# Shaping a minibinder against a ribosomal subunit interface protein

The target is a ribosomal subunit interface protein from the Parcubacteria group, possibly just one domain of it.

Target sequence: MRVVLKQKNLAFTPAIREYADKKLVTPVRRIVGRGAADELVILEIEIARTTTHQRKGLVYYAEANVSWGKKLIRVEAQDQDIYAAIDALKDELEGRLKSLKEKSVSLNRKRARNAKQIIRQKM

Starting design: MSEEEKRLVQRLVFNFYLEVGGPALILGMSDAEMRRAARRYMRRVRRRRPGVVSEEIERAGSRLAFELLRALREEQRREEAQ

Modelled complex:
Amino acid sequence: MRVVLKQKNLAFTPAIREYADKKLVTPVRRIVGRGAADELVILEIEIARTTTHQRKGLVYYAEANVSWGKKLIRVEAQDQDIYAAIDALKDELEGRLKSLKEKSVSLNRKRARNAKQIIRQKM
Amino acid sequence: MSEEEKRLVQRLVFNFYLEVGGPALILGMSDAEMRRAARRYMRRVRRRRPGVVSEEIERAGSRLAFELLRALREEQRREEAQ
């Protein structure tokens, strides 16, 4: 799995990077697994500080994009704390990835007879 | 190859199919990506069982897995065009 980091008005400090790795990269890698085409998956993580209206509250932004082929999953969150924004991404991203994977496995099993026919034909 | 070896190749390729992801993911793969995925899978299978999976079986499995993915991609393209 390829990981891409992007930032705007906020740097990936070692602490933020370690947190993003723990909360997003590691869980996503586990769901994607070590399957046949897992190297085609791209996880892009963006962090930003979006306080252009400069009140006392600071707004941090976090976004995660997972792509494989034509499928794209995008989740985003805002919080006054960048670590909380990253936390908010985790559960939604995991839920959507797990759902996509379950749907794919189910379709593969439903189409198993067709796959076996192609395998025999192409042998 | 013997008939027993051919059945092994077919079983390995079917297991690859079960792990490759779904039709929507296959639709987005290039030929080069399909070849790499097939080769990496069969190399991993051979490393785990070198006494059972020969170099010849690895090569046959990689070729067949690639051809399977191409056929499935074409089927998916037709279904989405309807």
């Amino acid at each position: 799995m390829r990981v891409v980091l992007k930032q705007k008005n906020l740097a990936f400090t070692p602490a933020i990077r370690e947190y993003a790795d723990k909360k997003l990269v590691t869980p996503v890698r586990r769901i994607v697994g070590r399957g046949a085409a897992d190297e085609l998956v791209i996880l892009e993580i963006e962090i930003a500080r979006t306080t252009t209206h400069q009140r006392k509250g600071l707004v941090y932004y976090a976004e995660a994009n997972v792509s494989w082929g034509k499928k794209l999953i995008r989740v985003e969150a805002q919080d006054q704390d960048i670590y909380a924004a990253i936390d908010a991404l985790k559960d939604e991203l995991e839920g959507r990835l797990k759902s996509l994977k379950e749907k794919s496995v189910s379709l593969n099993r439903k189409r198993a007879r067709n796959a076996k026919q192609i395998i025999r034909q192409k042998m | 190859m013997s008939e027993e070896e051919k059945r092994l190749v077919q079983r390995l390729v079917f297991n690859f199919y079960l792990e490759v992801g779904g039709p929507a993911l296959i639709l987005g793969m290039s030929d080069a990506e399909m070849r790499r995925a097939a080769r990496r899978y069969m190399r991993r299978v051979r490393r785990r069982r070198p006494g059972v999976v020969s170099e010849e079986i690895e090569r046959a499995g990689s070729r067949l897995a690639f051809e399977l993915l191409r056929a499935l991609r074409e089927e998916q393209r037709r279904e989405e065009a309807q």

The starting design is an 82-residue minibinder with three helices. Its first and third helices lie against the target's C-terminal helix, contacting residues from Leu107 to Met123. The end of the first helix meets target Trp68, Lys70 and Lys71, while the second helix faces the target's stretch from Arg34 to Leu40.

All structures and binding effects here are computed, and none is measured. A script chooses the mutations, applying them to the best design so far, the incumbent.

## 1. Gly22Leu/Pro23Leu

In the binder's first helix, Gly22 grazes target Ser104 and Asn108, and Pro23 rests on target Leu107 and Arg111. With leucine at both, predicted affinity is far lower. No reliable pose emerges. Crowding is plausible, but either mutation could be responsible.

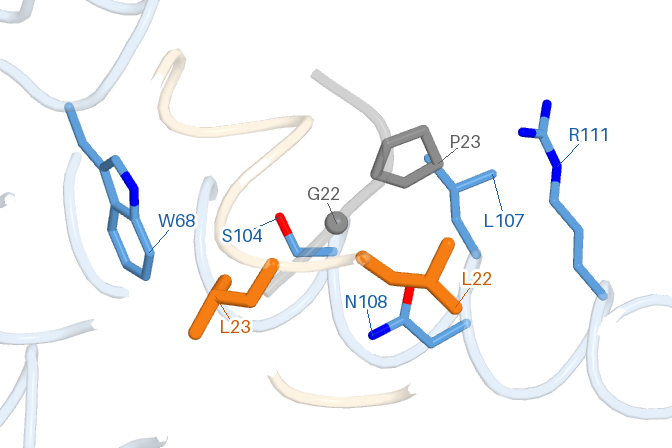
Gly22Leu/Pro23Leu overlaid on the incumbent's pose near target Trp68, Ser104, Leu107, Asn108 and Arg111, with old side chains gray, new ones orange and target residues blue. In every panel, a dashed line is a polar contact in that particular model; the text counts only contacts that most of the models share.

## 2. Tyr17Phe

Binder Tyr17 packs against target Asn108 and Ala115 and hydrogen-bonds with Asn108. Predicted binding is reduced with phenylalanine. The ring contacts target Arg111, Ala112 and Ala115, but the bonds to Asn108 disappear, suggesting that the hydroxyl helps anchor it.

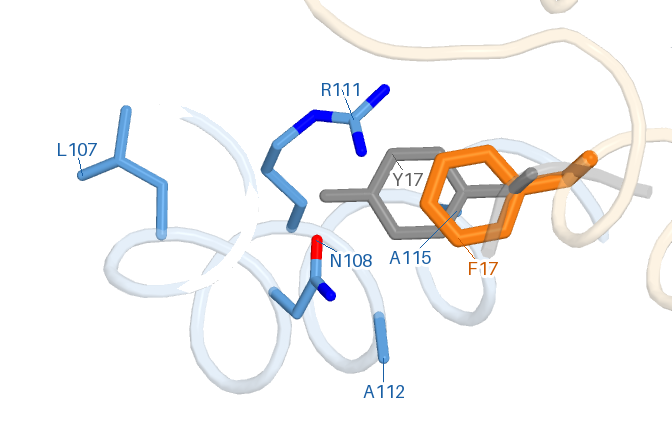
Tyr17Phe beside target Asn108, Arg111, Ala112 and Ala115.

## 3. Tyr41Leu/Arg44Leu

On the binder's second helix, Tyr41 brushes target Ala36, and Arg44 hydrogen-bonds to the backbone of target Arg34. The double mutant is expected to be a much weaker binder. It has no trustworthy pose, so contacts cannot explain the loss or divide the blame.

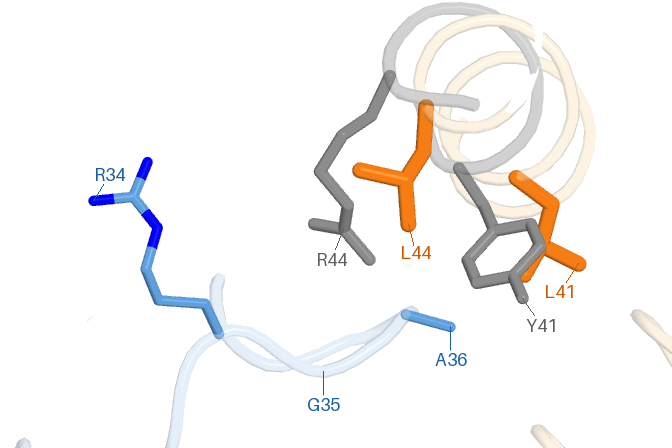
Tyr41Leu/Arg44Leu overlaid on the incumbent's pose near target Arg34, Gly35 and Ala36.

## 4. Leu27Gly/Met29Tyr

Binder Leu27 ends the first helix against target Lys70, and Met29, in the following loop, touches target Leu40. Predicted affinity is higher, and this pair becomes the incumbent.

Gly27 forms a backbone-to-backbone hydrogen bond with target Lys70. Tyr29 packs on target Leu40 and Gly69 and bonds to the backbone of target Ala37. Glycine may ease the turn while tyrosine covers more surface, though this design cannot separate their effects.

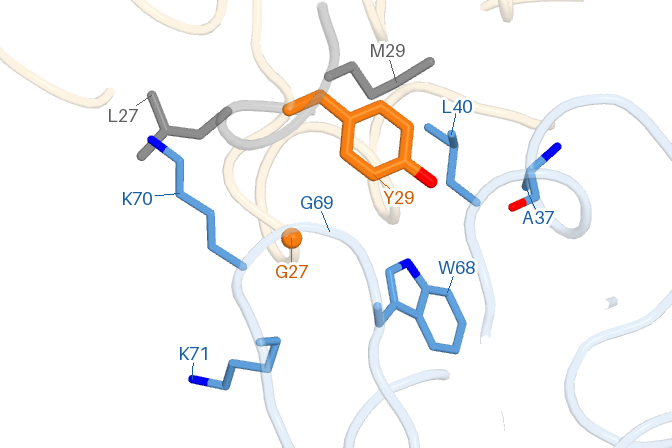
Leu27Gly/Met29Tyr among target Ala37, Leu40, Gly69 and Lys70.

## 5. Phe14Tyr

Phe14, on the binder's first helix, lies against target Ala112, Lys116 and Ile119. Adding a hydroxyl leaves predicted binding unchanged. Tyrosine keeps the latter two contacts, so either ring seems adequate.

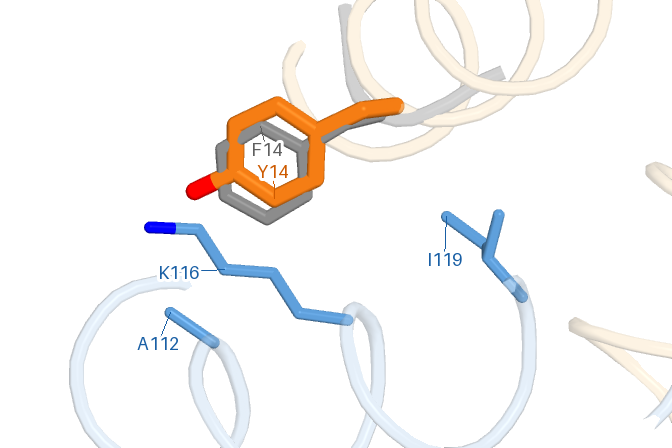
Phe14Tyr with target Ala112, Lys116 and Ile119.

## 6. Gln76Arg

In the incumbent, third-helix Gln76 only skims target Arg111. Predicted affinity stays about level with arginine. Two positive charges are now close, but solvent probably softens their repulsion at this edge.

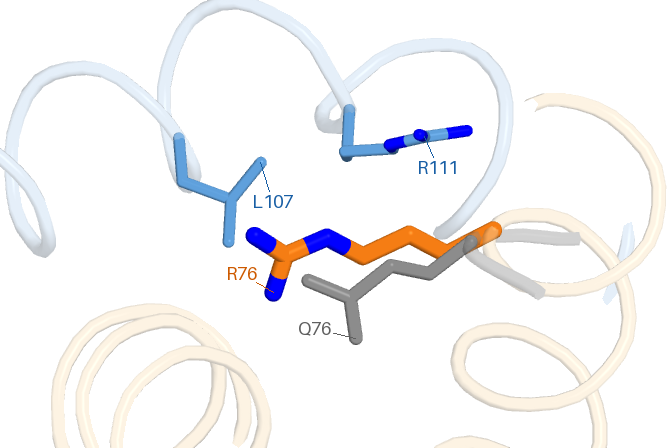
Gln76Arg near target Leu107 and Arg111.

## 7. Glu67Gln

Glu67, also on the binder's third helix, leans on target Lys122. Predicted binding is essentially unchanged with glutamine. The contact survives, implying that the negative charge contributes little.

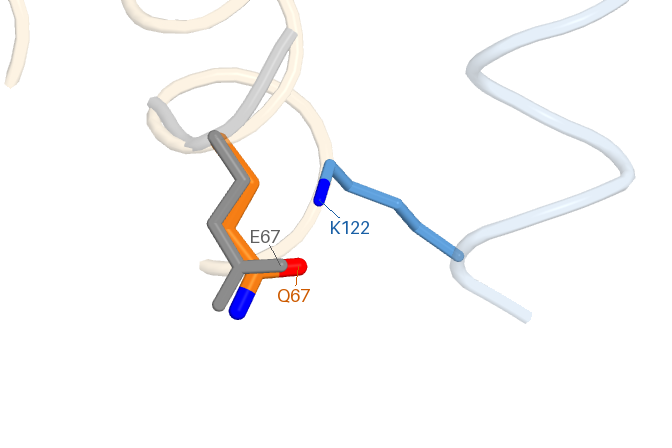
Glu67Gln beside target Lys122.

## 8. Arg63Gln

A helical turn earlier, binder Arg63 scarcely reaches target Lys122. The mutant is expected to bind about as well as the incumbent. Glutamine makes no lasting target contact, consistent with a peripheral position.

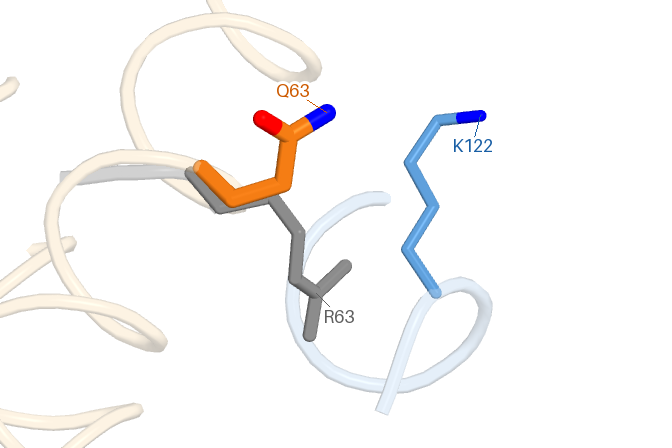
Arg63Gln near target Lys122.

## 9. Arg44Asp

Binder Arg44 now makes only glancing contact with target Gly35 and Ala36. With aspartate, predicted binding is improved, and the mutation is carried forward.

Asp44 itself just brushes target Gly35, while binder Glu19 gains a hydrogen bond to the backbone of target Ala37 and Tyr29 loses one. The contacts offer no clear explanation, though a negative charge may suit the neighborhood of target Arg34.

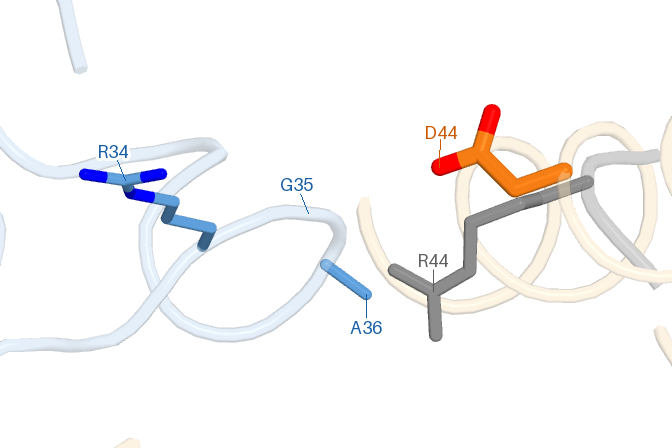
Arg44Asp near target Arg34, Gly35 and Ala36.

## 10. Glu33Lys

Glu33, on the binder's second helix, packs against target Leu40. Reversing its charge makes predicted affinity much lower. Lysine hardly reaches that leucine, and binder Glu19 loses its backbone partners, target Ala36 and Ala37. Extra positive charge may unsettle this arginine-rich binder helix.

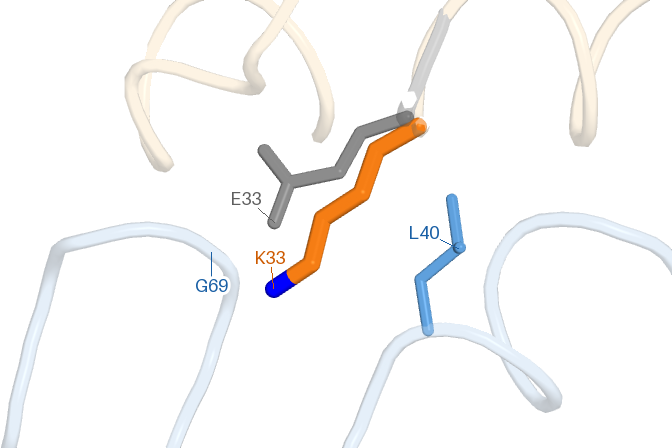
Glu33Lys near target Leu40 and Gly69.

## 11. Ile26Val

Near the end of the binder's first helix, Ile26 touches target Trp68, Lys71, Lys103 and Ser104. The valine variant is expected to be a far weaker binder. Its shorter side chain contacts only target Leu100 and Ser104, and binder residues 17 to 19 lose hydrogen bonds. Isoleucine's extra carbon probably helps seat the helix.

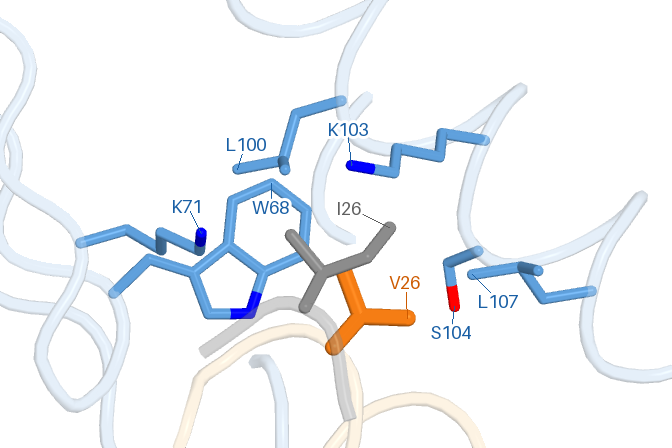
Ile26Val among target Trp68, Lys71, Leu100, Lys103 and Ser104.

## 12. Pro23Phe

Binder Pro23 now sits in light contact with target Trp68 and Ser104. Predicted affinity is higher with phenylalanine, making this the new incumbent.

The ring packs against target Val32, Val41, Trp68 and Leu100, and its backbone hydrogen-bonds to target Trp68 and Ser104. Filling this hydrophobic pocket apparently outweighs the loss of binder Glu19's hydrogen bonds. The leucine in design 1 came with a mutation at position 22, so it says little about this pocket.

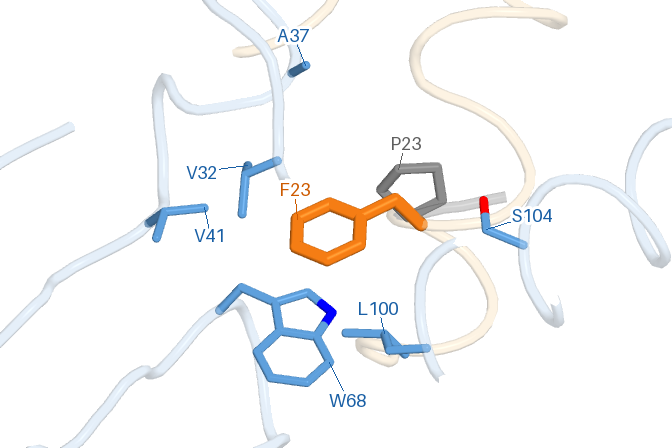
Pro23Phe among target Val32, Val41, Trp68, Leu100 and Ser104.

## 13. Leu64Phe

Leu64, on the binder's third helix, contacts target Ile119 and Lys122. Predicted binding is effectively unchanged by the larger side chain. Phenylalanine trades Ile119 for target Met123, which binder Lys6 stops touching, so packing seems merely redistributed.

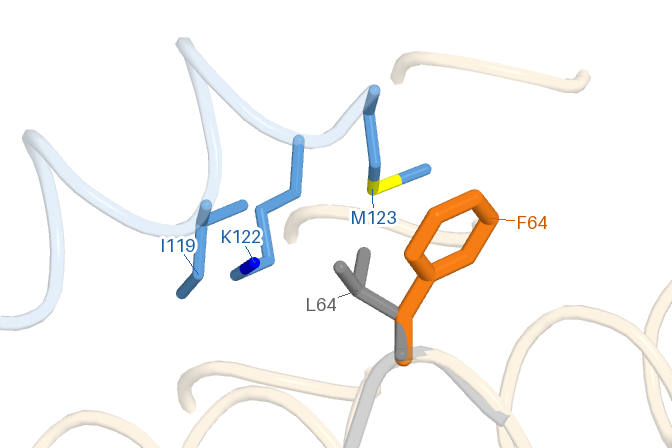
Leu64Phe with target Ile119, Lys122 and Met123.

## 14. Gly21Phe

First-helix Gly21 lies just within reach of target Asn108. Phenylalanine here gives lower predicted affinity. The ring meets target Arg111, but binder Arg36 and Tyr41 lose packing on target Glu39 and Ala36, respectively. Its bulk may nudge the binder out of position.

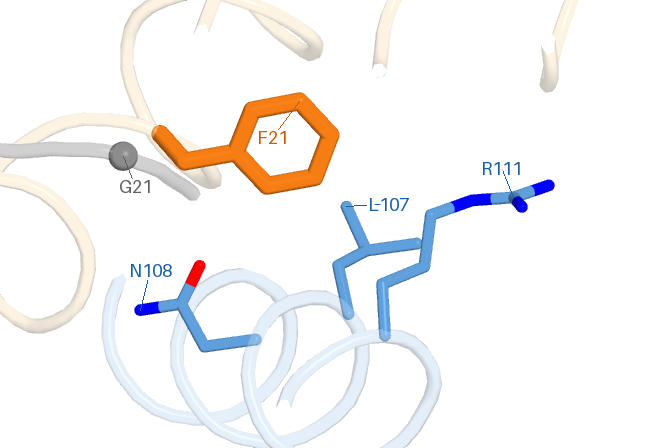
Gly21Phe near target Leu107, Asn108 and Arg111.

## 15. Tyr17Ala

Binder Tyr17 now bonds to the backbones of target Asn108 and Ala112, packing on both and on target Ala115. Predicted binding is sharply reduced with alanine, which retains only a faint contact with Asn108. Taken with design 2, this suggests that both ring and hydroxyl matter.

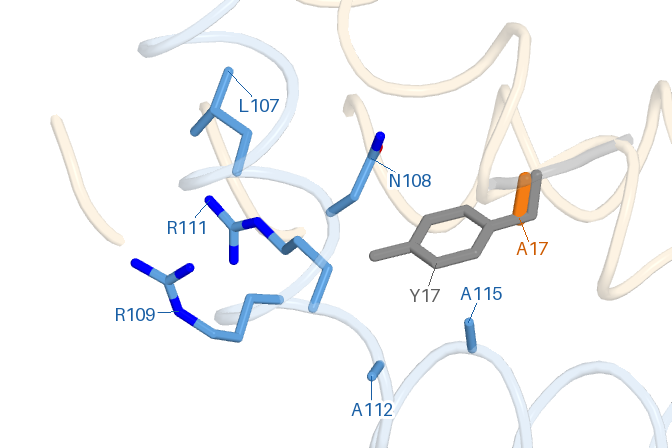
Tyr17Ala beside target Asn108, Ala112 and Ala115.

## 16. Gly27Leu

Binder Gly27 bonds to target Lys70, backbone to backbone. Restoring the original leucine is expected to give a weaker binder. That bond persists, and leucine adds packing on target Trp68, Lys71 and Leu100. However, binder Phe23 loses its contact with target Val41 and its bond to Trp68. Glycine probably leaves room for a closer fit.

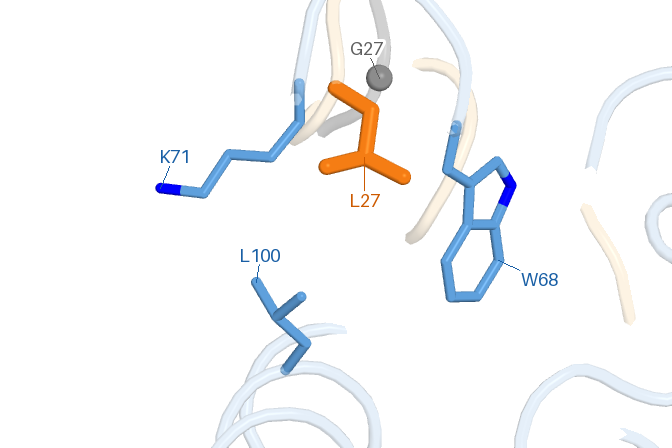
Gly27Leu with target Trp68, Lys71 and Leu100.

## 17. Gly22Glu

The backbone of binder Gly22 hydrogen-bonds to target Asn108. With glutamate, predicted affinity is far lower. The bond vanishes, as do those from binder Tyr17 and Leu18 to the same asparagine. There seems to be no room for a sizeable side chain, which would also fit design 1.

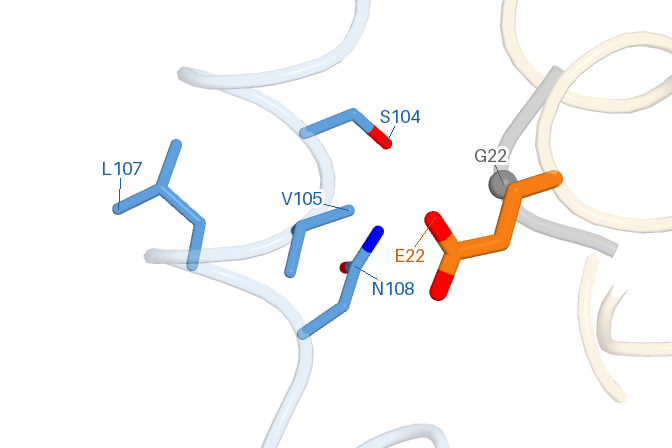
Gly22Glu near target Ser104, Val105, Leu107 and Asn108.

## 18. Ala37His

Ala37, on the binder's second helix, grazes target Ala36. Histidine reduces predicted binding. It bonds to the backbone of target Glu39 and packs on target Leu40, but binder Glu33 and Arg36 lose packing in that same stretch. The larger residue appears to displace useful neighbors.

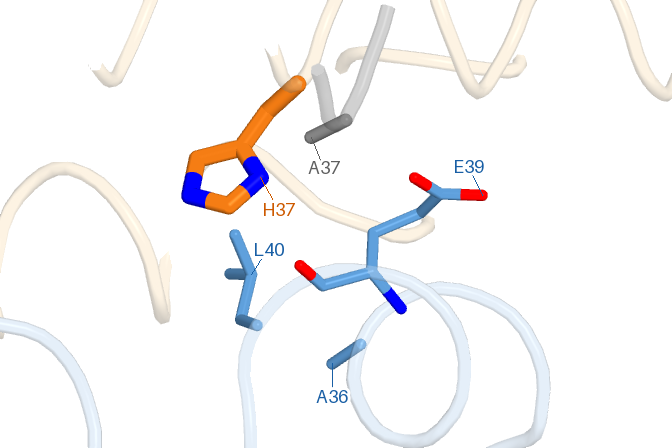
Ala37His beside target Ala36, Glu39 and Leu40.

## 19. Leu72Arg

Leu72, on the binder's third helix, rests against target Ile118. Predicted affinity is lower with arginine, which instead lies against target Arg111. Swapping a hydrophobic contact for a pairing of like charges is the likely cost.

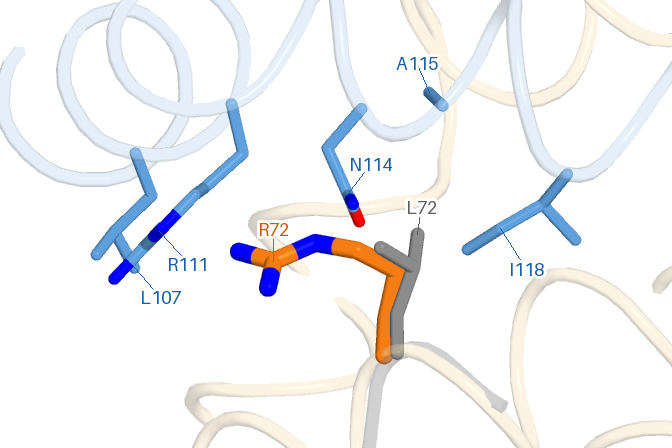
Leu72Arg near target Arg111 and Ile118.

## What this target wants

The best design overall is design 12, carrying Pro23Phe/Leu27Gly/Met29Tyr/Arg44Asp. Its predicted affinity is far higher than the starting design's, and its interface is modelled with confidence.

Final design: MSEEEKRLVQRLVFNFYLEVGGFALIGGYSDAEMRRAARRYMRDVRRRRPGVVSEEIERAGSRLAFELLRALREEQRREEAQ

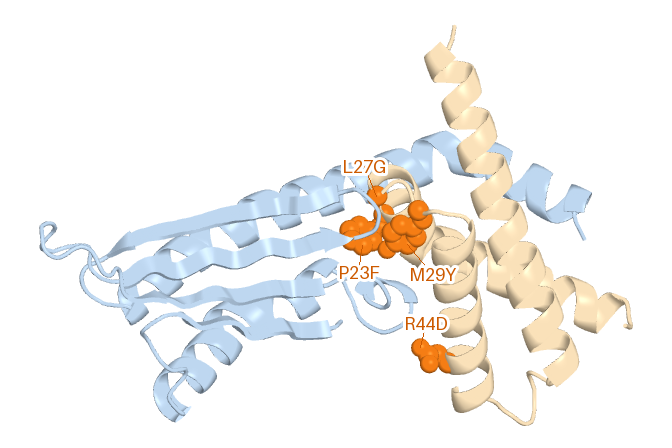
The final complex, with the target pale blue, the binder pale orange and side chains that differ from the start as orange spheres.

The predictions favor an interface built around the binder's first helix. Phe23 fills the pocket beside target Trp68, with Ile26 packing nearby. Tyr17 supplies a ring and a hydroxyl against the target's C-terminal helix. Glycines at binder positions 21, 22 and 27 appear to allow close approach. Tyr29 covers target Leu40, though its benefit was never tested alone.

Farther along the target's C-terminal helix, the models place nonpolar binder residues, including Phe14, Leu64, Leu68 and Leu72, against target Ile118 and Ile119. On the binder's second helix, they favor a small residue at 37 and acidic ones at 33 and 44. Binder positions 14, 63, 64, 67 and 76 tolerate the substitutions tried.

The predictions argue against adding bulk at the three glycines, trimming Tyr17 or Ile26, and putting positive charge at binder positions 33 or 72. Here, a larger side chain can gain contacts and still lower predicted affinity, apparently by disturbing those its neighbors already make.